# Minibinder mutations against a DUF4252 domain-containing protein

The surface covered by the binder consisted of a largely nonpolar set of strands, bordered by helices and loops bearing charged side chains. It belonged to a DUF4252 domain-containing protein from Hyphomicrobiales, and the sequence used may be one domain of that protein. The minibinder had 65 residues in three helices and their flanking loops. All structures and binding outcomes here were computed, not measured.

Target sequence: MRFGALAVGLLLIAGCADHFGPGLVQLAAGRGWEPLPIQNWVVNDGINPKAMVFCTPADCQRPGVAALLSFEGREAADMARTLALNPARLAREFSKRPKAKQAEKPKSTTTVSRFKQDGTDGILVEIRARDGGRLAATAILYARKDNTLSMAIAVTDDSQAAQDVARATWASR

Starting binder: MSKLSKALKIIFILQADAAGYILGYDKKDPDDAKKALEIFEKIFNFKNDDDLKDLFYDLLDDYLD

Predicted structure:
Amino acid sequence: MRFGALAVGLLLIAGCADHFGPGLVQLAAGRGWEPLPIQNWVVNDGINPKAMVFCTPADCQRPGVAALLSFEGREAADMARTLALNPARLAREFSKRPKAKQAEKPKSTTTVSRFKQDGTDGILVEIRARDGGRLAATAILYARKDNTLSMAIAVTDDSQAAQDVARATWASR
Amino acid sequence: MSKLSKALKIIFILQADAAGYILGYDKKDPDDAKKALEIFEKIFNFKNDDDLKDLFYDLLDDYLD
Repeated sequence: MRFGALAVGLLLIAGCADHFGPGLVQLAAGRGWEPLPIQNWVVNDGINPKAMVFCTPADCQRPGVAALLSFEGREAADMARTLALNPARLAREFSKRPKAKQAEKPKSTTTVSRFKQDGTDGILVEIRARDGGRLAATAILYARKDNTLSMAIAVTDDSQAAQDVARATWASR
Repeated sequence: MSKLSKALKIIFILQADAAGYILGYDKKDPDDAKKALEIFEKIFNFKNDDDLKDLFYDLLDDYLD
């Protein structure tokens, strides 16, 4: 009876804590990764990740953000079409500055490459400072099944780390 | 692509978030936590594609410096 009462109490507390989102099993809070409150993710187009976690330099060797997303129907088709663009075309899309900023000298270069992780398709977006050594790396793993596209996306300051975090995000599906 | 696709918006949003955390905001400092929350609210409540791009390139330029 005592253990049953504790288990019920813990379950009730866990249900009330879902305001902060579910997290990702392989990017856990014990490793410095914290979930973001999902209900505060209302954007102009209604983007709603299944989970989003972040790690700062205070808690991690490398800072990062990771998200697990799912798209259905036409959104899945539009996402698949975008991800299928050739790498040079994707690099131009990611480096397009707003018209008001196009007169300024670009401060970075953007490259896009493809990779595979255990048979899963991926793209790597690297934005590197022209005058410094800093890098913003985005790794995306994605797969389409029927009318659903699943996506794991990770952003950090190193290309291999971004791929590793995306793999951990993908494994947490 | 005359419009910013949803895929590009998600990538821009996540890159803007990462730039904020890469700049080293301390989530345990109440002032830094407030700034990080304000950035998240701007990123998740953009009214149009140009505002999202402006924020993204401002944050990226600050990170890369």

Target residues are marked as such below, and all others belong to the binder.

## S2F and D17L

The S2F/D17L variant was built from the starting design and was predicted to be the stronger binder. The starting design could not be placed reliably on the target, so there were no earlier contacts to compare. L17 in helix 1 rested against target V65, while F2 in the N-terminal loop found no consistent partner. Replacing a carboxylate with leucine plausibly suited the nonpolar strand, although neither mutation was tested alone. Both were carried forward.

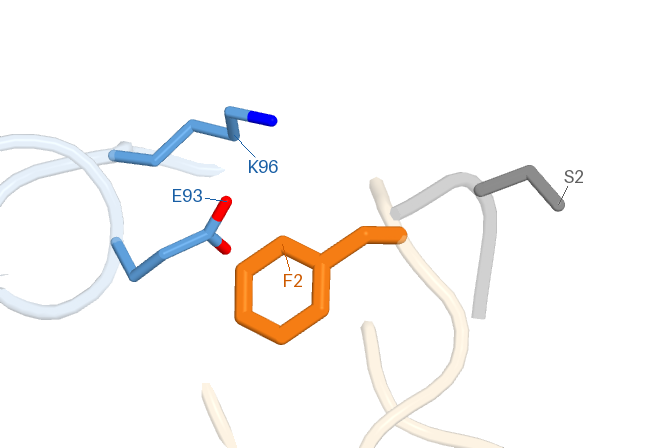
S2F is shown with target E93 and K96, with the old side chain in gray, the new one in orange and target residues in blue. The close-ups each come from a single predicted structure, whose polar contacts are dashed; the text follows the consensus of the predictions, so the two can differ.

## F44L

The F44L variant was modelled as binding more tightly than the best design so far. In helix 2, F44 had touched target W41 and made a backbone hydrogen bond to target N44. Leucine retained only the tryptophan contact, so the contacts did not explain the gain. F44L was kept.

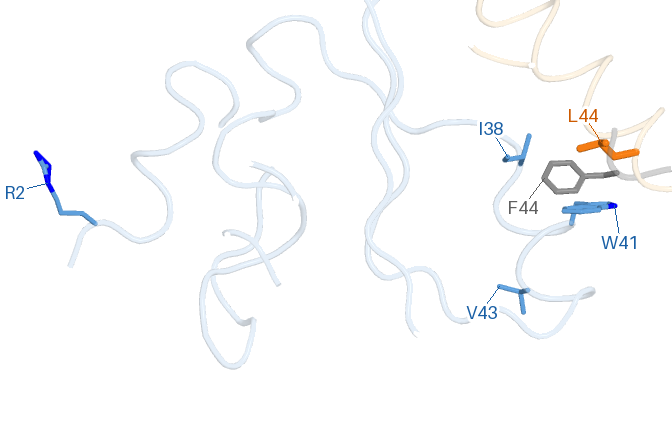
F44L is shown with target I38, W41 and V43.

## L23N and Y63L

In the model, L23N with Y63L appeared to leave the binder far worse at binding. L23 in helix 1 had lain against target P63, T156 and D157, and the polar asparagine held none of them. Y63 in helix 3 had covered target R134, L135 and A136 and hydrogen-bonded to the backbone of target L135. Leucine there preserved only a backbone hydrogen bond to target R134. Either loss of packing could have caused the drop, and both mutations were discarded.

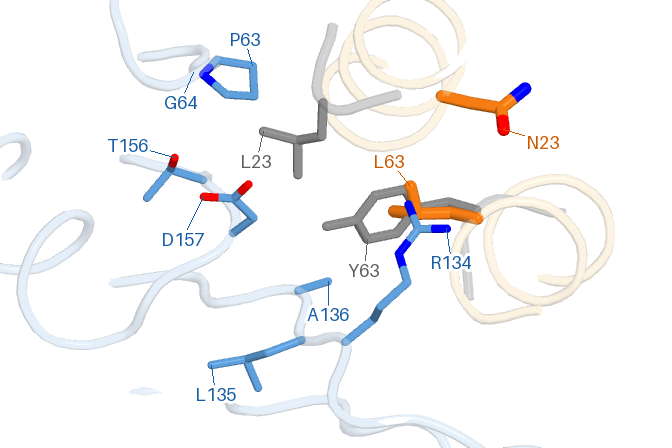
Y63L and L23N are shown with target P63, R134, L135, A136, T156 and D157.

## L8I and A18F

Variant L8I/A18F was predicted to be affinity-enhancing. Within helix 1, I8 met the same target residues as leucine had: T82, E93 and F94. A18 had reached only target V155, whereas phenylalanine also spread over target P63, G64, V65, T156 and D157. Nearby, Y21 took over from I22 against target F54. The ring filling spare room was the likelier cause, though the pair was not separated. Both mutations were retained.

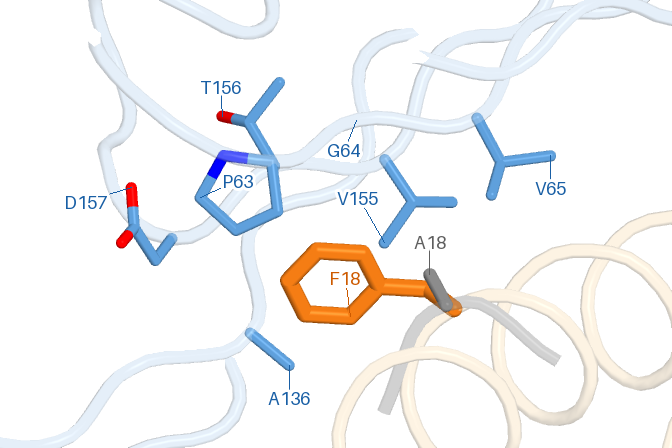
A18F is shown with target P63, G64, V65, V155, T156 and D157.

## Y21L

With Y21L, modelled engagement with the target likely intensified. Both side chains at this helix 1 position sat against target F54 and T56, so those contacts required neither a ring nor a hydroxyl. L14 picked up target A66, while F18 let go of target P63 and V65. Leucine may have let the helix settle differently, and it was carried forward.

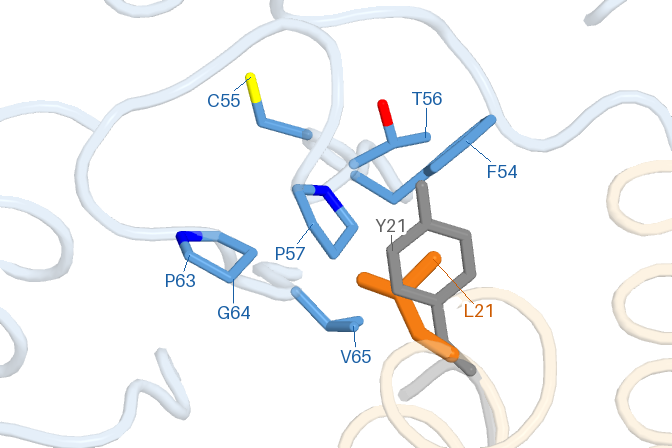
Y21L is shown with target F54, C55, T56 and P57.

## L44M and F56M

The L44M/F56M variant, built from the best design so far, was computed to be the weaker binder. L44 by then only grazed target V42 and M52, and methionine leaned on target W41. In helix 3, F56M removed a light contact with target I127, which L60 also lost. Looser packing there may have outweighed the new contact. Neither mutation was kept.

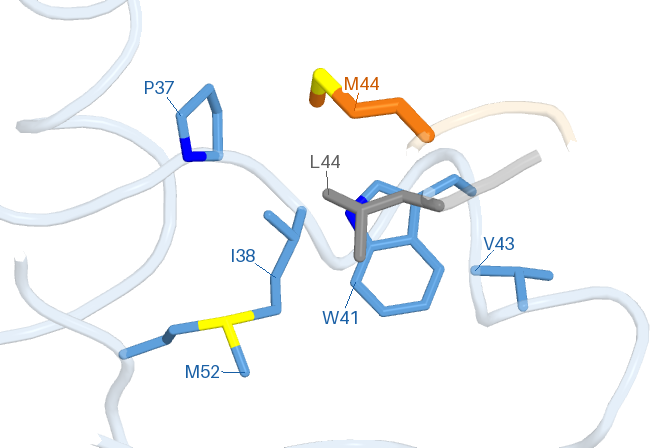
L44M is shown with target I38, W41 and M52.

## I22L, D26L, D58P and D61N

This variant was predicted to bind far less tightly than the best design so far. Position 22 stayed against target P63, but the other mutations removed salt bridges: loop residue D26 to target R134, and helix 3 residues D58 and D61 to target K101 and R97, respectively. The binder also shifted on the target. Lost charge pairing and proline's tendency to break helices were both plausible causes. The set was dropped.

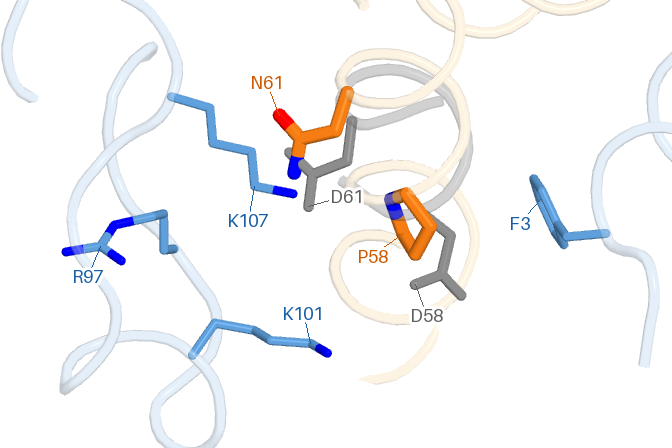
D61N and D58P are shown with target R97, K101 and K107.

## L64F

In the model, L64F appeared to leave binding no better or worse. Near the end of helix 3, leucine had touched target A129 and R134, and phenylalanine added target S108, I127 and R128. The wider footprint brought no evident benefit, so L64 stayed.

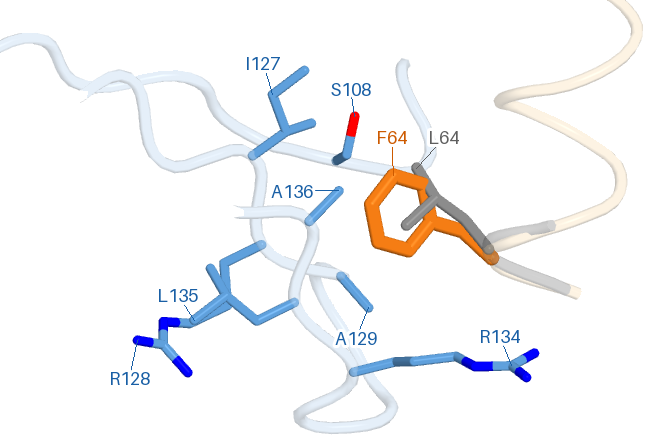
L64F is shown with target S108, I127, R128, A129 and R134.

## I8H, L14W, L44N and D58W

The combination was computed to be affinity-lowering. H8 gave up target T82 and hydrogen-bonded to the backbone of target L90. W14 reached beyond leucine's strand patch to target I47, P49, M52 and L69. N44 met target I38 and the backbone of target V42, while W58 forfeited the salt bridge to target K101. Crowding at position 14 or the missing charge might have offset the added contacts, but no cause was isolated. None was retained.

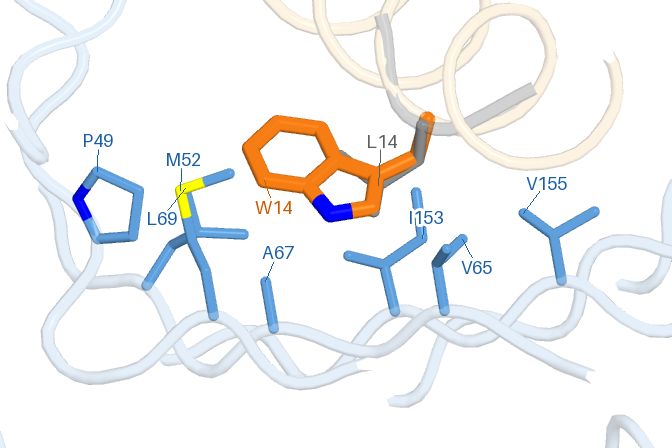
L14W is shown with target P49, M52, V65, A67, L69 and I153.

## F40L and D61L

With F40L and D61L, predicted engagement fell sharply. Shortening F40 in helix 2 removed its contact with target L36. L61 still touched target K107 but could not replace aspartate's salt bridge to target R97. Helix 1 also lost contacts with target V65, A66 and I153. This second large drop involving D61 suggested that the acid mattered, although it was never changed alone. Both mutations were rejected.

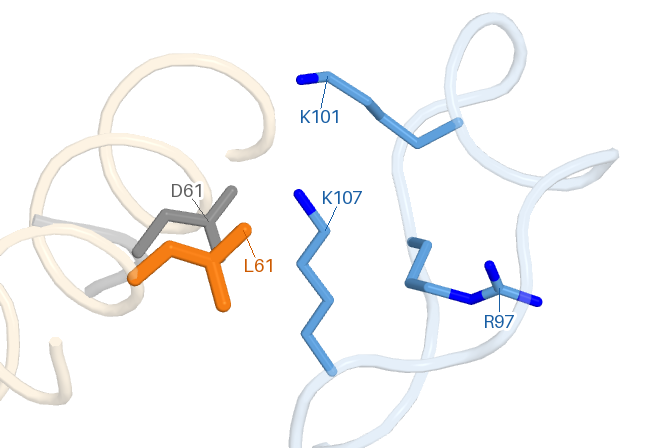
D61L is shown with target R97, K101 and K107.

## A7G

The A7G variant was made from the best design so far and was the weaker binder by prediction. In helix 1, alanine's methyl group had nestled among target M79, T82 and L83, whereas glycine only brushed target M79. Neighbouring K6, I8 and I10 lost contacts too. The methyl probably served as a small anchor, and glycine may also have destabilized the helix. A7 stayed.

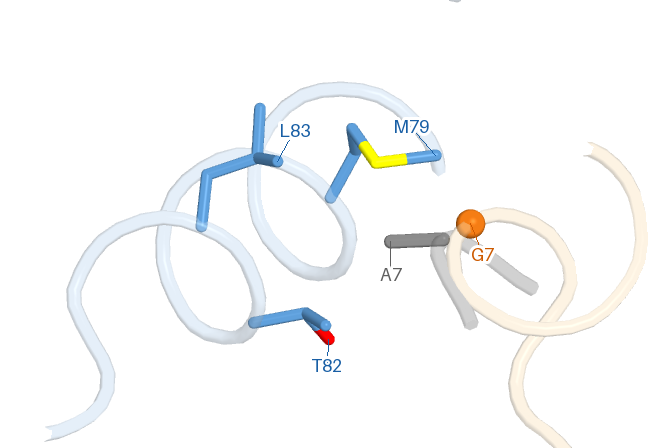
A7G is shown with target M79, T82 and L83.

## A7K and K53E

The A7K/K53E variant was modelled as binding much less tightly than the best design so far. K7 left alanine's niche for target D78, the binder moved, and K6 lost its salt bridge to target E75. In helix 3, K53E exchanged a hydrogen bond to the backbone of target K96 for contact with target P98. A long, charged residue probably fitted poorly at position 7, though K53E may have contributed. Neither was kept.

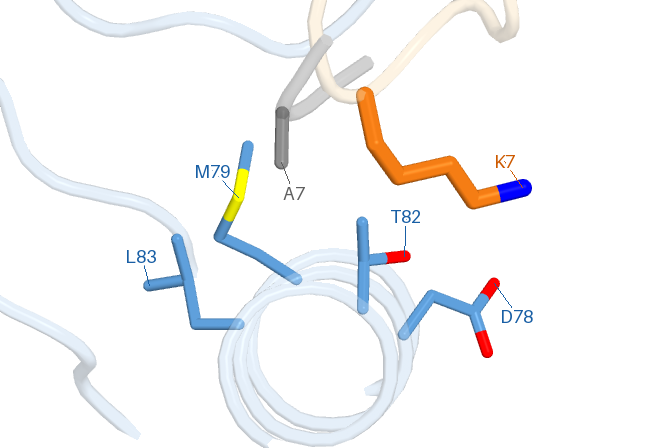
A7K is shown with target D78, M79, T82 and L83.

## I8K and F12N

In the model, I8K with F12N appeared to make binding worse. K8 remained against target E93 and F94 and added hydrogen bonds to the backbone of target E93 and K96. N12 lost phenylalanine's contact with target F94, and A7 came away from target T82 and L83. The new polar bonds apparently did not repay the lost helix 1 packing, and the pair was discarded.

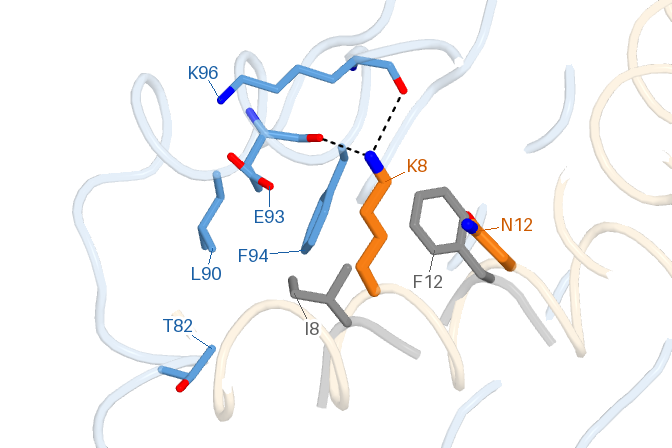
I8K and F12N are shown with target T82, E93, F94 and K96.

## Y57I and D58N

Variant Y57I/D58N was predicted to lower affinity. Y57 in helix 3 had lain along target K96, R97, P98 and K101 while hydrogen-bonding to the backbone of target F94. Isoleucine, shorter and without a hydroxyl, held only target R97 and P98. D58N reduced the salt bridge with target K101 to a hydrogen bond. Either change could have been responsible, and neither was retained.

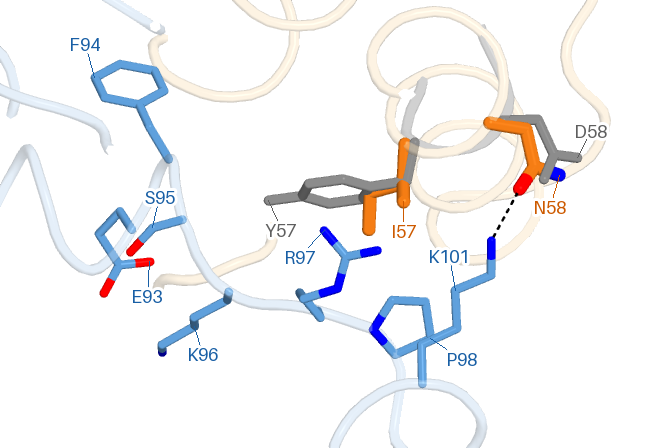
Y57I and D58N are shown with target F94, K96, R97, P98 and K101.

## L44A, D50E, K53S and D54E

With these mutations, computed engagement likely strengthened. A44, like leucine before it, only skimmed the target. In helix 3, the longer E50 just reached target P98 and K99, and E54 turned a glancing contact into packing against target P98 and A100. S53 lost lysine's hydrogen bond to the backbone of target K96 but met target P98, and F2 settled on target R97 and P98.

A more negative helix 3 may have suited this lysine-rich stretch of the target, although no new salt bridge appeared and no single mutation could be credited. All four were carried forward.

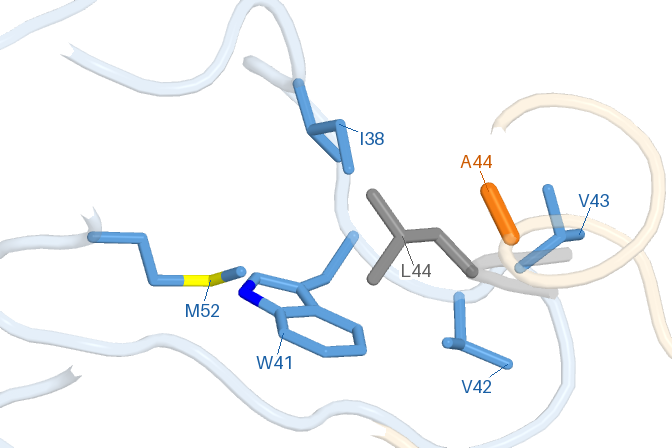
L44A is shown with target W41, V42 and M52.

## L37V

The L37V variant was expected to bind about as tightly as the best design so far. In helix 2, valine sat more firmly against target P37 than leucine had, and K6 and L21 gained contacts elsewhere. The contacts did not explain why this brought no advantage. L37 was left in place.

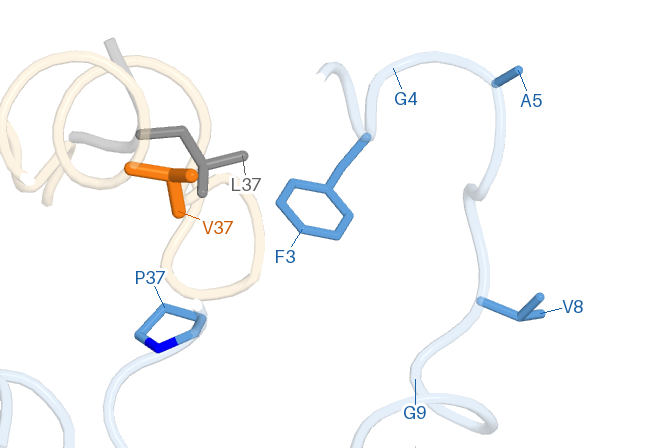
L37V is shown with target F3, V8 and P37.

## I11F

With I11F, modelled engagement likely remained steady. Both side chains at this helix 1 position touched target F94, and the ring traded target I140 for target V125 and T138. Y57 meanwhile lost its hydrogen bond to the backbone of target F94. Gains and losses may have cancelled, and I11 stayed.

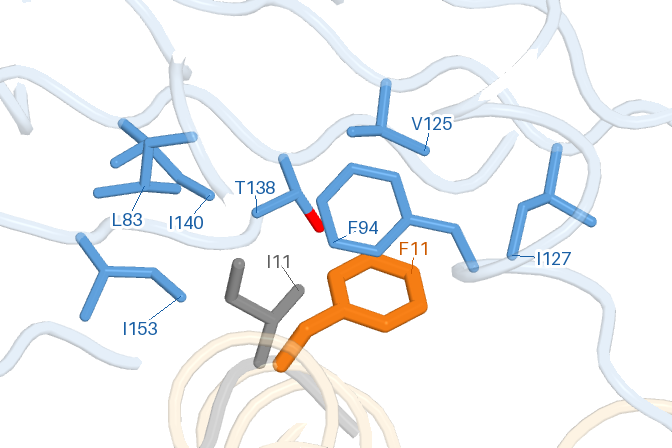
I11F is shown with target F94, V125, T138 and I140.

## The resulting design

The best design overall came from the L44A/D50E/K53S/D54E variant. Relative to the start, it carried S2F, L8I, D17L, A18F, Y21L, F44A, D50E, K53S and D54E. It was predicted to bind far better than the starting design, with a confidently modelled interface.

Final binder: MFKLSKAIKIIFILQALFAGLILGYDKKDPDDAKKALEIFEKIANFKNDEDLSELFYDLLDDYLD

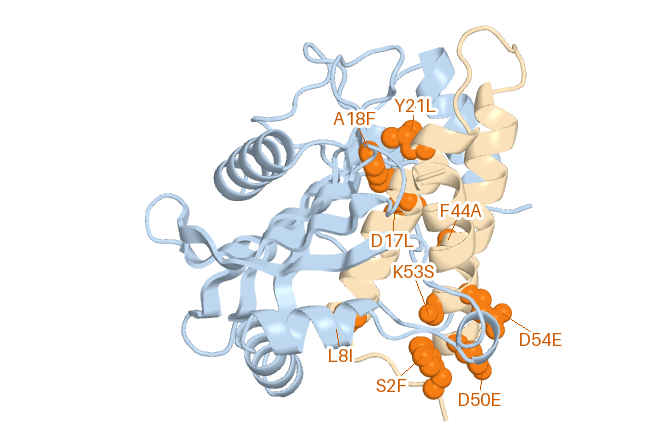
The final complex is shown with the target in pale blue, the binder in pale orange and side chains that differ from the start as orange spheres.

## What the predictions favored

The predictions favored a nonpolar face along helix 1. It placed a small alanine at position 7 against target M79, T82 and L83, and hydrophobic residues at 8, 11 and 12 around target F94. Leucines at 14, 17 and 21 and phenylalanine at 18 covered the strands and adjoining loops. At the edge, K6 and K9 paired with target E75 and D45, although neither lysine was varied.

On helix 3, the favored designs kept tyrosines at 57 and 63, combining packing with hydrogen bonds to the target backbone, and had acidic residues facing the target's basic stretch. D58 paired with target K101. The case for D61 was less clear, since it ended up near the like-charged target E104 without its earlier salt bridge. In helix 2, alanine sufficed at position 44.

Extra bulk at 11 or 64 brought no predicted gain, and glycine at 7 was disfavored on its own. On the evidence of combined mutations, the predictions also argued against lysine at 7, polar replacements at 8, 12 or 23, tryptophan at 14, proline within helix 3, and removing that helix's tyrosines or salt-bridging aspartates.